# Pairing a Strand and Covering a Helix: A Minibinder for Salmonella PilN

This site on a PilN family protein from Salmonella poses two chemical problems at once. A strand edge offers backbone groups that need precisely aligned hydrogen-bond partners, while a neighboring helix mixes greasy side chains with polar and charged ones. A 63-residue minibinder has to accommodate both with a strand, two helices and its loops.

Target sequence: MKLLLTAENGRTTALAANIPQLQQRQRQQQARLQRQAQRELTQAWQSILTDLANLLPEQAWLTSLNYQQETLELEGLARTFDALLTLETSLRHYVSFPLNRTGATRQDAQGRWQFHYQLTRSAARERAL

Starting binder: QLSYRFTDANFDSSKITAKQFRALLKYAADKIEEMDEEKGGSKDPAELIRSALDFIKEALNEQ

Predicted complex (target, then binder):
Amino acid sequence: MKLLLTAENGRTTALAANIPQLQQRQRQQQARLQRQAQRELTQAWQSILTDLANLLPEQAWLTSLNYQQETLELEGLARTFDALLTLETSLRHYVSFPLNRTGATRQDAQGRWQFHYQLTRSAARERAL
Amino acid sequence: QLSYRFTDANFDSSKITAKQFRALLKYAADKIEEMDEEKGGSKDPAELIRSALDFIKEALNEQ
């Protein structure tokens, strides 16, 4: 029911005076929710980088990292084939982002193994987290 | 939503050890937590993460 249409100027003025305060509270709530979501995303990234640091063998490193649509793409180099195999095995057991696809593997002019891995967020791990 | 390259095509990776890269990753993860605490979680996470990853890239280029 629209009491404002029948309200006198005094009541209409009182209701209008409260609208900015209500809008401020709404903006404050939206800002809090956005900050919480941002902190959660930041903490997830902290965990991802920590996990990758622990999964990399001593003779492998990353050259690029790409994330979109719950898929983490890793590109990098391994100095030895054994390091490449160790990394692949570790990624297959990575619970948060299990290895989904391996790209072409090439040996460069310096004998290093170039890798491309695609990791996809686990639905089961996502629920547990 | 995030695309980041640690090395360019001219980077001489013969000067890096994988041990150094792992340490830099752990350092970047710690910097994310530190910067998030300083910002109160108000900054765009993608910008925050890129800033942390820049520490790795800069360290690699100083070799």

All structures here are computed, and each outcome is read from a model's assessment of the interface rather than measured.

Initially, the binder's strand pairs with target T63 and L65, its first helix lies against target L49, L52 and A53, and its second helix meets target L41 and W45. Each trial makes one or more replacements in the best design so far, called the reference.

## Trial 1: F6V/A18P

Q: What happens with F6V in the binder's strand and A18P in its first helix?

A: The pair comes out far behind in the prediction. In the reference, F6 rests against target L62, T63 and S64, and A18 against target E58, Q59 and A60. The variant cannot be placed reliably. Valine offers less surface and proline constrains the backbone, but neither can be singled out as the cause.

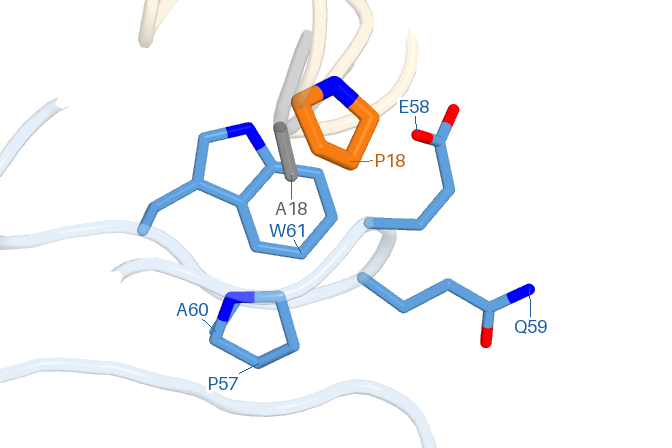
A18P beside target P57 through W61, with the old side chain gray, the new one orange and target residues blue. Dashes in these pictures mark polar contacts in a single prediction; the discussion ignores those that don't recur across predictions.

## Trial 2: S14A

Q: Does removing a hydroxyl from a binder loop with S14A matter?

A: The variant is less likely to bind, by the model. Serine only grazes target R112, and alanine only grazes target R79. Binder R22 even gains contact with target A53, so the contacts leave the decline unexplained.

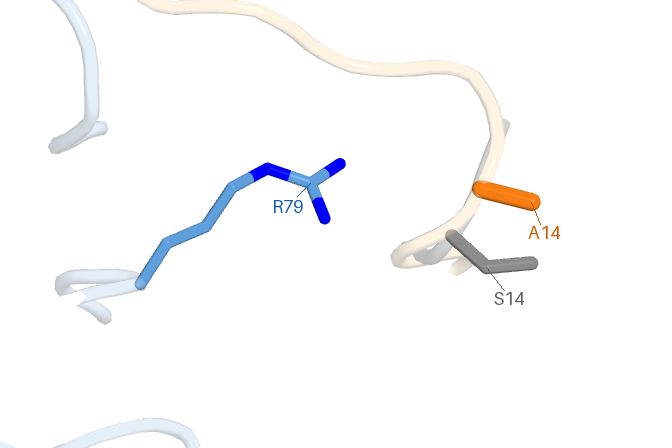
S14A with target R79.

## Trial 3: L25D

Q: How does L25D fare in the binder's first helix?

A: It is predicted to weaken binding greatly. Leucine lies against target L52 and A53, whereas the aspartate variant has no dependable bound arrangement. Burying a charge against these nonpolar residues probably strips away its water without supplying a partner.

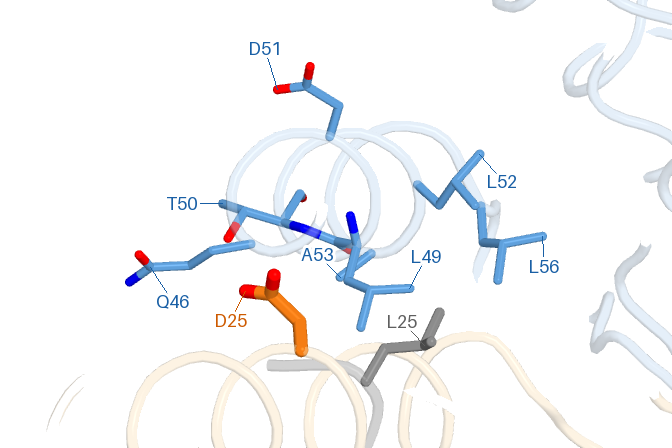
L25D, overlaid on the reference pose, near target L49, L52, A53 and L56.

## Trial 4: A18L

Q: What does a larger side chain, A18L, do in the same helix?

A: The prediction is about level, and the reference stays. Alanine touches target E58, Q59 and A60, while leucine finds no lasting contact. That suggests this small patch contributes little.

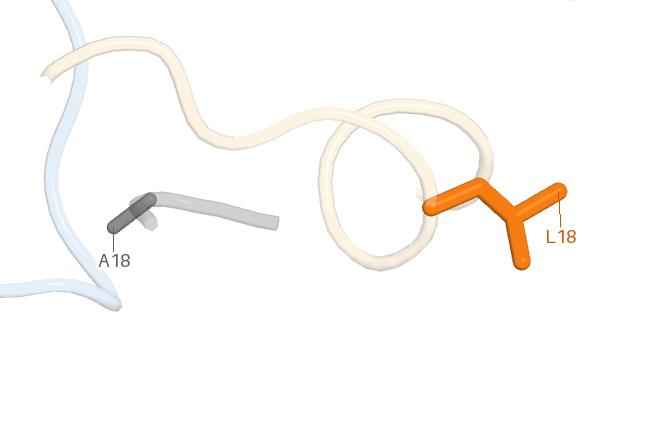
A18L, with the old binder overlaid on the new pose and no target residue close enough to draw.

## Trial 5: Y4Q

Q: What follows when Y4Q trades a ring for an amide in the binder's strand?

A: The design falls far behind in the prediction. The backbone hydrogen bond from Y4 to target L65 disappears, and glutamine merely brushes target Q68. The binder shifts, its L2 losing target W45 and Y67 and its R5 losing target S64. Since glutamine has the same backbone groups, the ring may help hold the strand in position.

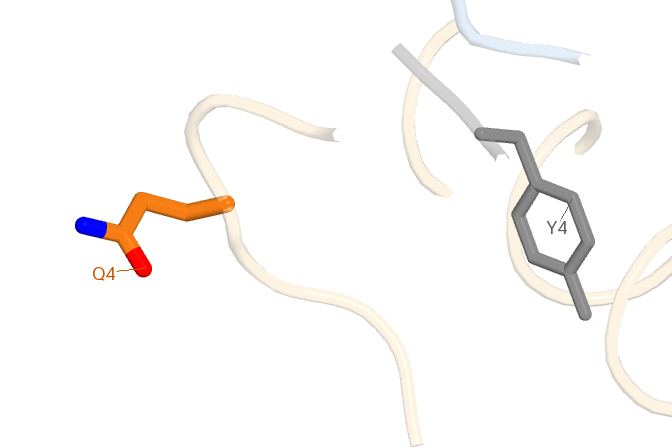
Y4Q, with the old binder overlaid on the new pose and no target residue within drawing range.

## Trial 6: L25F/I49V

Q: How do the binder's helices respond to L25F in the first and I49V in the second?

A: Predicted binding weakens. F25 keeps leucine's contacts with target L52 and A53 and adds target L49 and L62. Binder V49 meets target W45, as isoleucine does. The ring may fit awkwardly, or valine may cover too little; either way, touching more residues does not ensure a better fit.

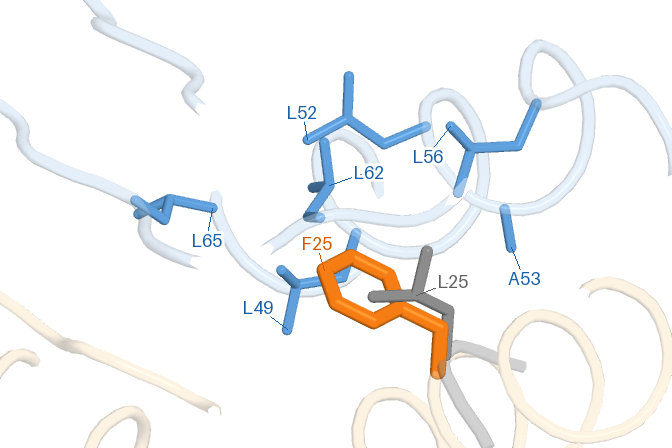
L25F among target L49, L52, A53, L56, L62 and L65.

## Trial 7: P45V

Q: What is the effect of P45V at the start of the binder's second helix?

A: It comes out ahead in the prediction and becomes the reference. Valine sits against target Q38 and L41, just as proline does. Nearby, binder K43 gains a backbone hydrogen bond to target Q38, although binder R5 loosens from target S64. Removing proline's ring may let the adjoining loop settle against the target helix.

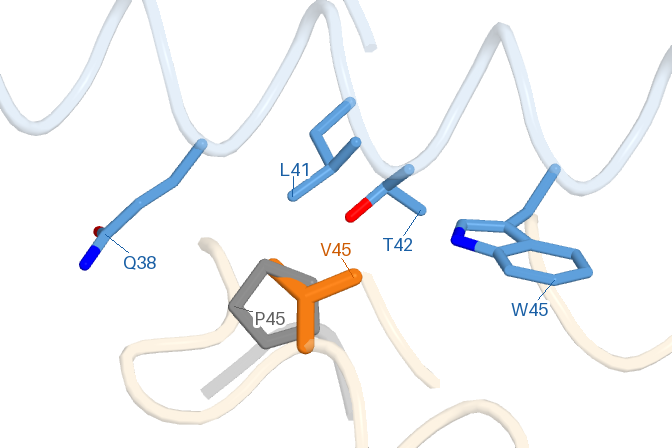
P45V beside target Q38, L41, T42 and W45.

## Trial 8: D8F

Q: What does D8F do in the loop after the binder's strand?

A: By the model, this variant is far less likely to bind. Aspartate has no stable target contact, and with phenylalanine the binder's placement becomes uncertain. The contacts offer no explanation, though the ring may lack a suitable seat in this particular reference.

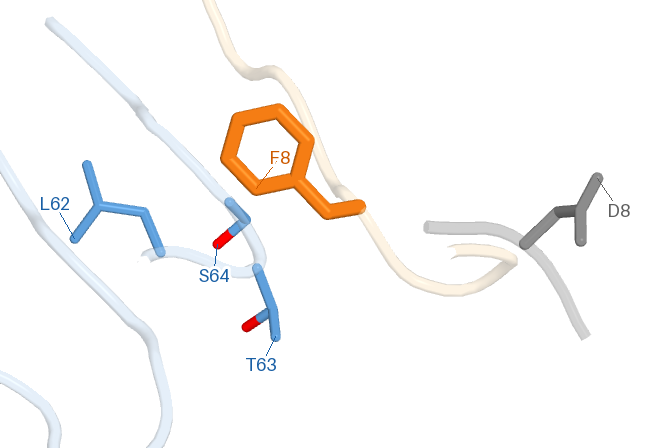
D8F, overlaid on the reference pose, near target L62, T63 and S64.

## Trial 9: R5F/S13L

Q: How does the binder fare with two nonpolar replacements, R5F in its strand and S13L in a loop?

A: It lands far behind in the prediction. F5 presses against target S64, which arginine only skims. L13 reaches target W61, L77 and R112 but gives up serine's hydrogen bond to R112. That polar bond may be worth more than the added packing, although R5F could also be responsible.

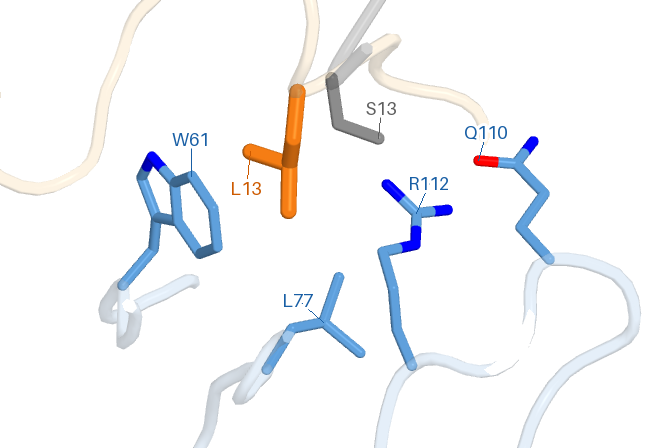
S13L among target W61, L77, Q110 and R112.

## Trial 10: K19E/L25Y

Q: What comes of K19E/L25Y in the binder's first helix?

A: Binding is predicted to weaken sharply. In the reference, K19 hardly reaches target E58, while L25 nestles against target L49, L52 and A53. The variant finds no convincing placement. Tyrosine's bulk and hydroxyl may suit that patch poorly, and glutamate may repel target E58.

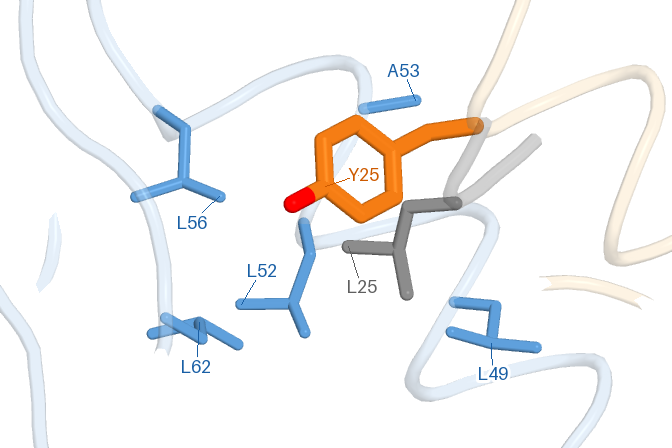
L25Y with target L49, L52, A53, L56 and L62.

## Trial 11: F6V/E33V

Q: What if F6V in the binder's strand accompanies E33V in its first helix?

A: The pair is predicted to strengthen binding, and both replacements join P45V in the reference. V33 exchanges glutamate's hydrogen bond to target Q46 for packing against T42, Q43 and Q46, plausibly using the carbon portions of these polar residues. V6 keeps the backbone bond to target T63 but loses the ring's contacts with L62 and L65.

Binder T7 also pairs with target T63. Credit cannot be divided, but F6V is evidently tolerable here, despite trial 1.

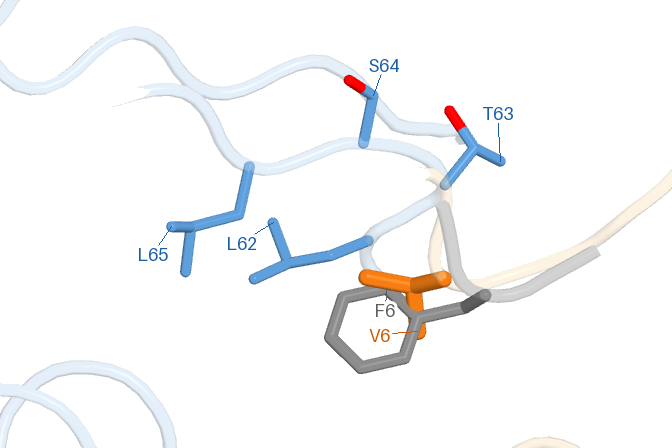
F6V along target L62, T63, S64 and L65.

## Trial 12: Y4F/D8F

Q: How does Y4F in the binder's strand combine with D8F just beyond it?

A: The design is more likely to bind, by the model, and becomes the reference. F4 lies against target W45 and Y67, and its backbone partner changes from L65 to Y67. Unlike the unengaged aspartate, F8 covers target L62 and T63, taking over binder V6's backbone bond to T63.

The strand pairing has thus slid by two residues, which keeps side chains facing the same way. F8 now fills the original role of F6. Perhaps F6V makes that possible, explaining the contrast with trial 8, but Y4F may contribute too.

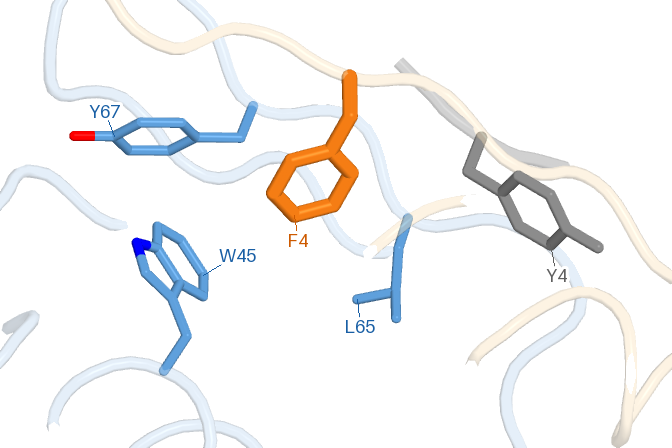
Y4F, with the old binder overlaid on the new pose, beside target W45, L65 and Y67.

## Trial 13: A29I/V45I

Q: What happens when A29I/V45I adds bulk to both binder helices?

A: The variant trails far behind in the prediction. I29 retains alanine's contacts with target Q46 and L49 and adds T50. I45 keeps target T42 but trades Q38 and L41 for W45. Farther away, binder A18 loses target E58 and binder F21 loses target L56, suggesting that the added bulk changes how the first helix sits.

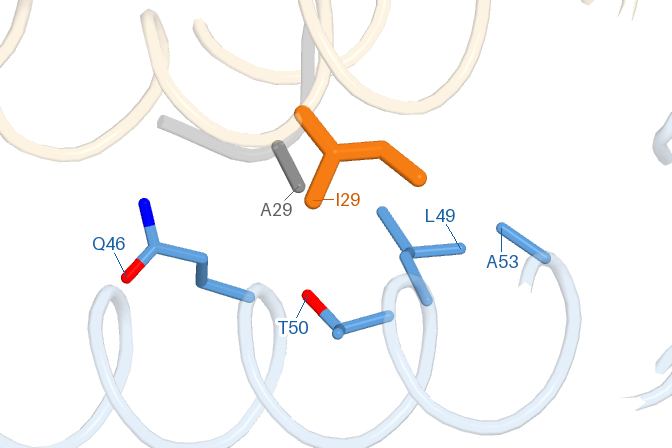
A29I near target Q46, L49, T50 and A53.

## Trial 14: R5E/V33A

Q: Where do R5E in the binder's strand and V33A in its first helix leave the design?

A: Behind the reference in the prediction. Position 5 still touches target N66 despite its reversed charge. Alanine only brushes target Q46, where valine covers T42, Q43 and Q46. That lost coverage is a plausible cause, though the charge change is not separately tested.

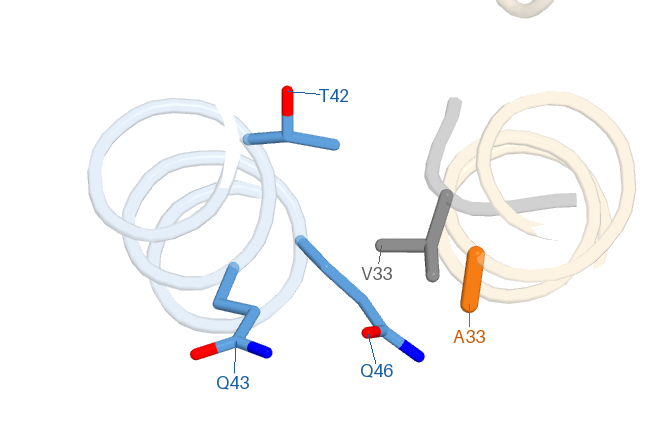
V33A facing target T42, Q43 and Q46.

## Trial 15: R22K/D44S

Q: What changes with R22K in the binder's first helix and D44S in the loop between its helices?

A: Predicted binding is essentially unchanged, and neither replacement is kept. Lysine preserves arginine's packing against target L56 and its hydrogen bond to that backbone, while adding target A53. Serine just reaches target Q38, whereas aspartate has no regular partner. Either long, positive side chain seems adequate at position 22.

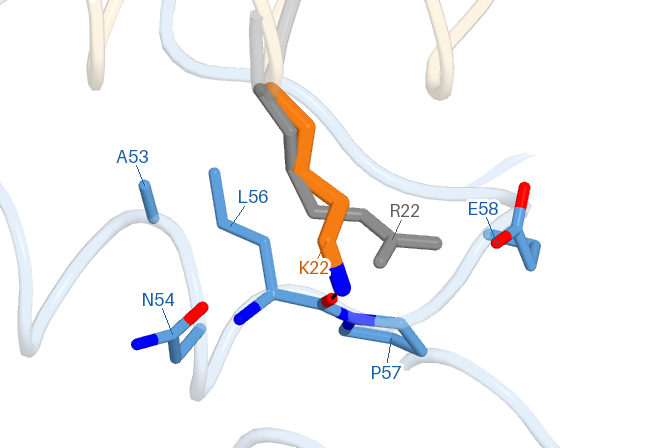
R22K beside target A53, N54, L56, P57 and E58.

## Trial 16: S3L/F4M

Q: How does S3L/F4M play out where the binder's strand begins?

A: The model makes it less likely to bind. L3 touches target Q68, as serine does. M4 keeps contact with target W45 and the backbone bond to Y67, but no longer packs against Y67. A flexible chain may serve these aromatic neighbors less well than a ring, although S3L may share the cost.

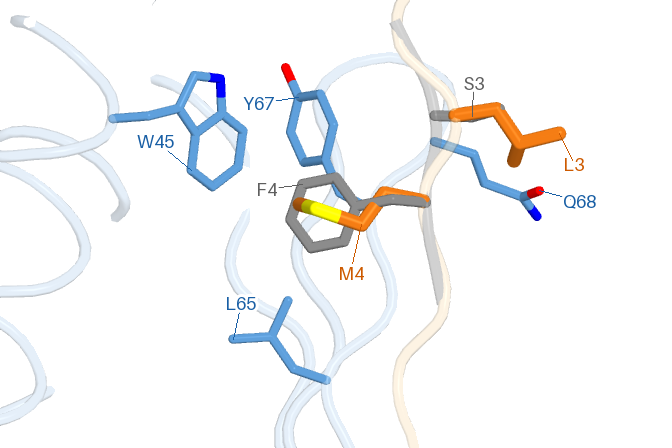
S3L/F4M with target W45, L65, Y67 and Q68.

## Trial 17: V33A/D36K

Q: What results from V33A/D36K in the binder's first helix?

A: Predicted binding is much weaker. Alanine again gives up most of valine's coverage. D36 forms a salt bridge with target R35 and hydrogen bonds with Q38 and T42, whereas lysine simply leans on target R39 and T42. Binder E37 also loses its salt bridges to target R35 and R39. The setback exceeds that of trial 14, which shares V33A, consistent with a penalty for positive charge beside these arginines.

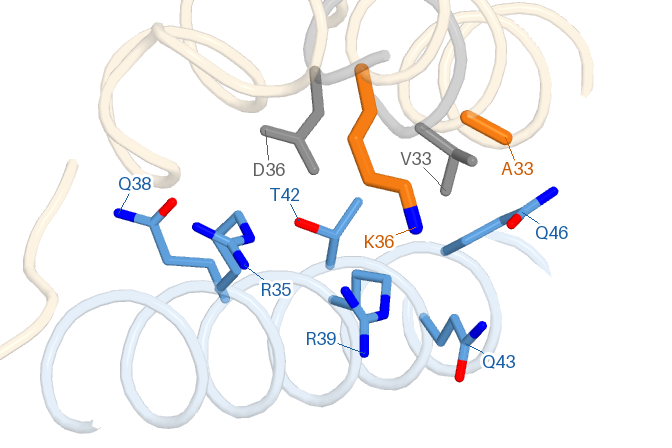
V33A/D36K near target R35, Q38, R39, T42, Q43 and Q46.

## The resulting design

The best design is the reference from trial 12, carrying Y4F/F6V/D8F/E33V/P45V. It comes out far ahead of the start in the prediction, and its interface is modelled with confidence.

Final binder: QLSFRVTFANFDSSKITAKQFRALLKYAADKIVEMDEEKGGSKDVAELIRSALDFIKEALNEQ

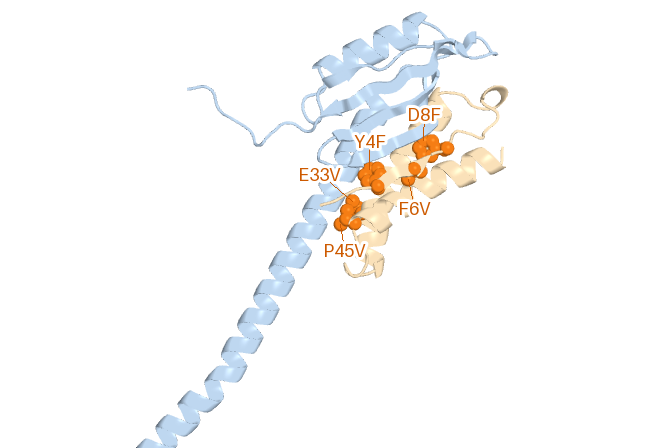
The final complex, with the target pale blue, the binder pale orange and side chains that differ from the start as orange spheres.

## What this target wants

Along the strand edge, the predictions favor binder F4, V6 and F8, whose backbones pair with target Y67, L65 and T63, respectively. The flanking rings cover target W45 and Y67 at one end and L62 at the other. This pattern is favored as a set, since F6V and D8F each also appear in variants that fall far behind.

Against the target helix, they favor moderately sized nonpolar side chains: binder L25, A29, V33 and V45. Around these, the preferred design keeps acidic D36 and E37 facing the target's arginines, a long positive residue at 22 bonding to the target L56 backbone, and S13 bonding to target R112.

The clearest things to avoid, by the model, are aspartate at binder position 25, glutamine at 4 and, less severely, alanine at 14. Paired replacements also caution against rings at 25, extra bulk at 29 and 45 together, alanine at 33 and positive charge at 36. Overall, the predictions favor side chains matched in size and charge to their surroundings over those that simply reach more of the target.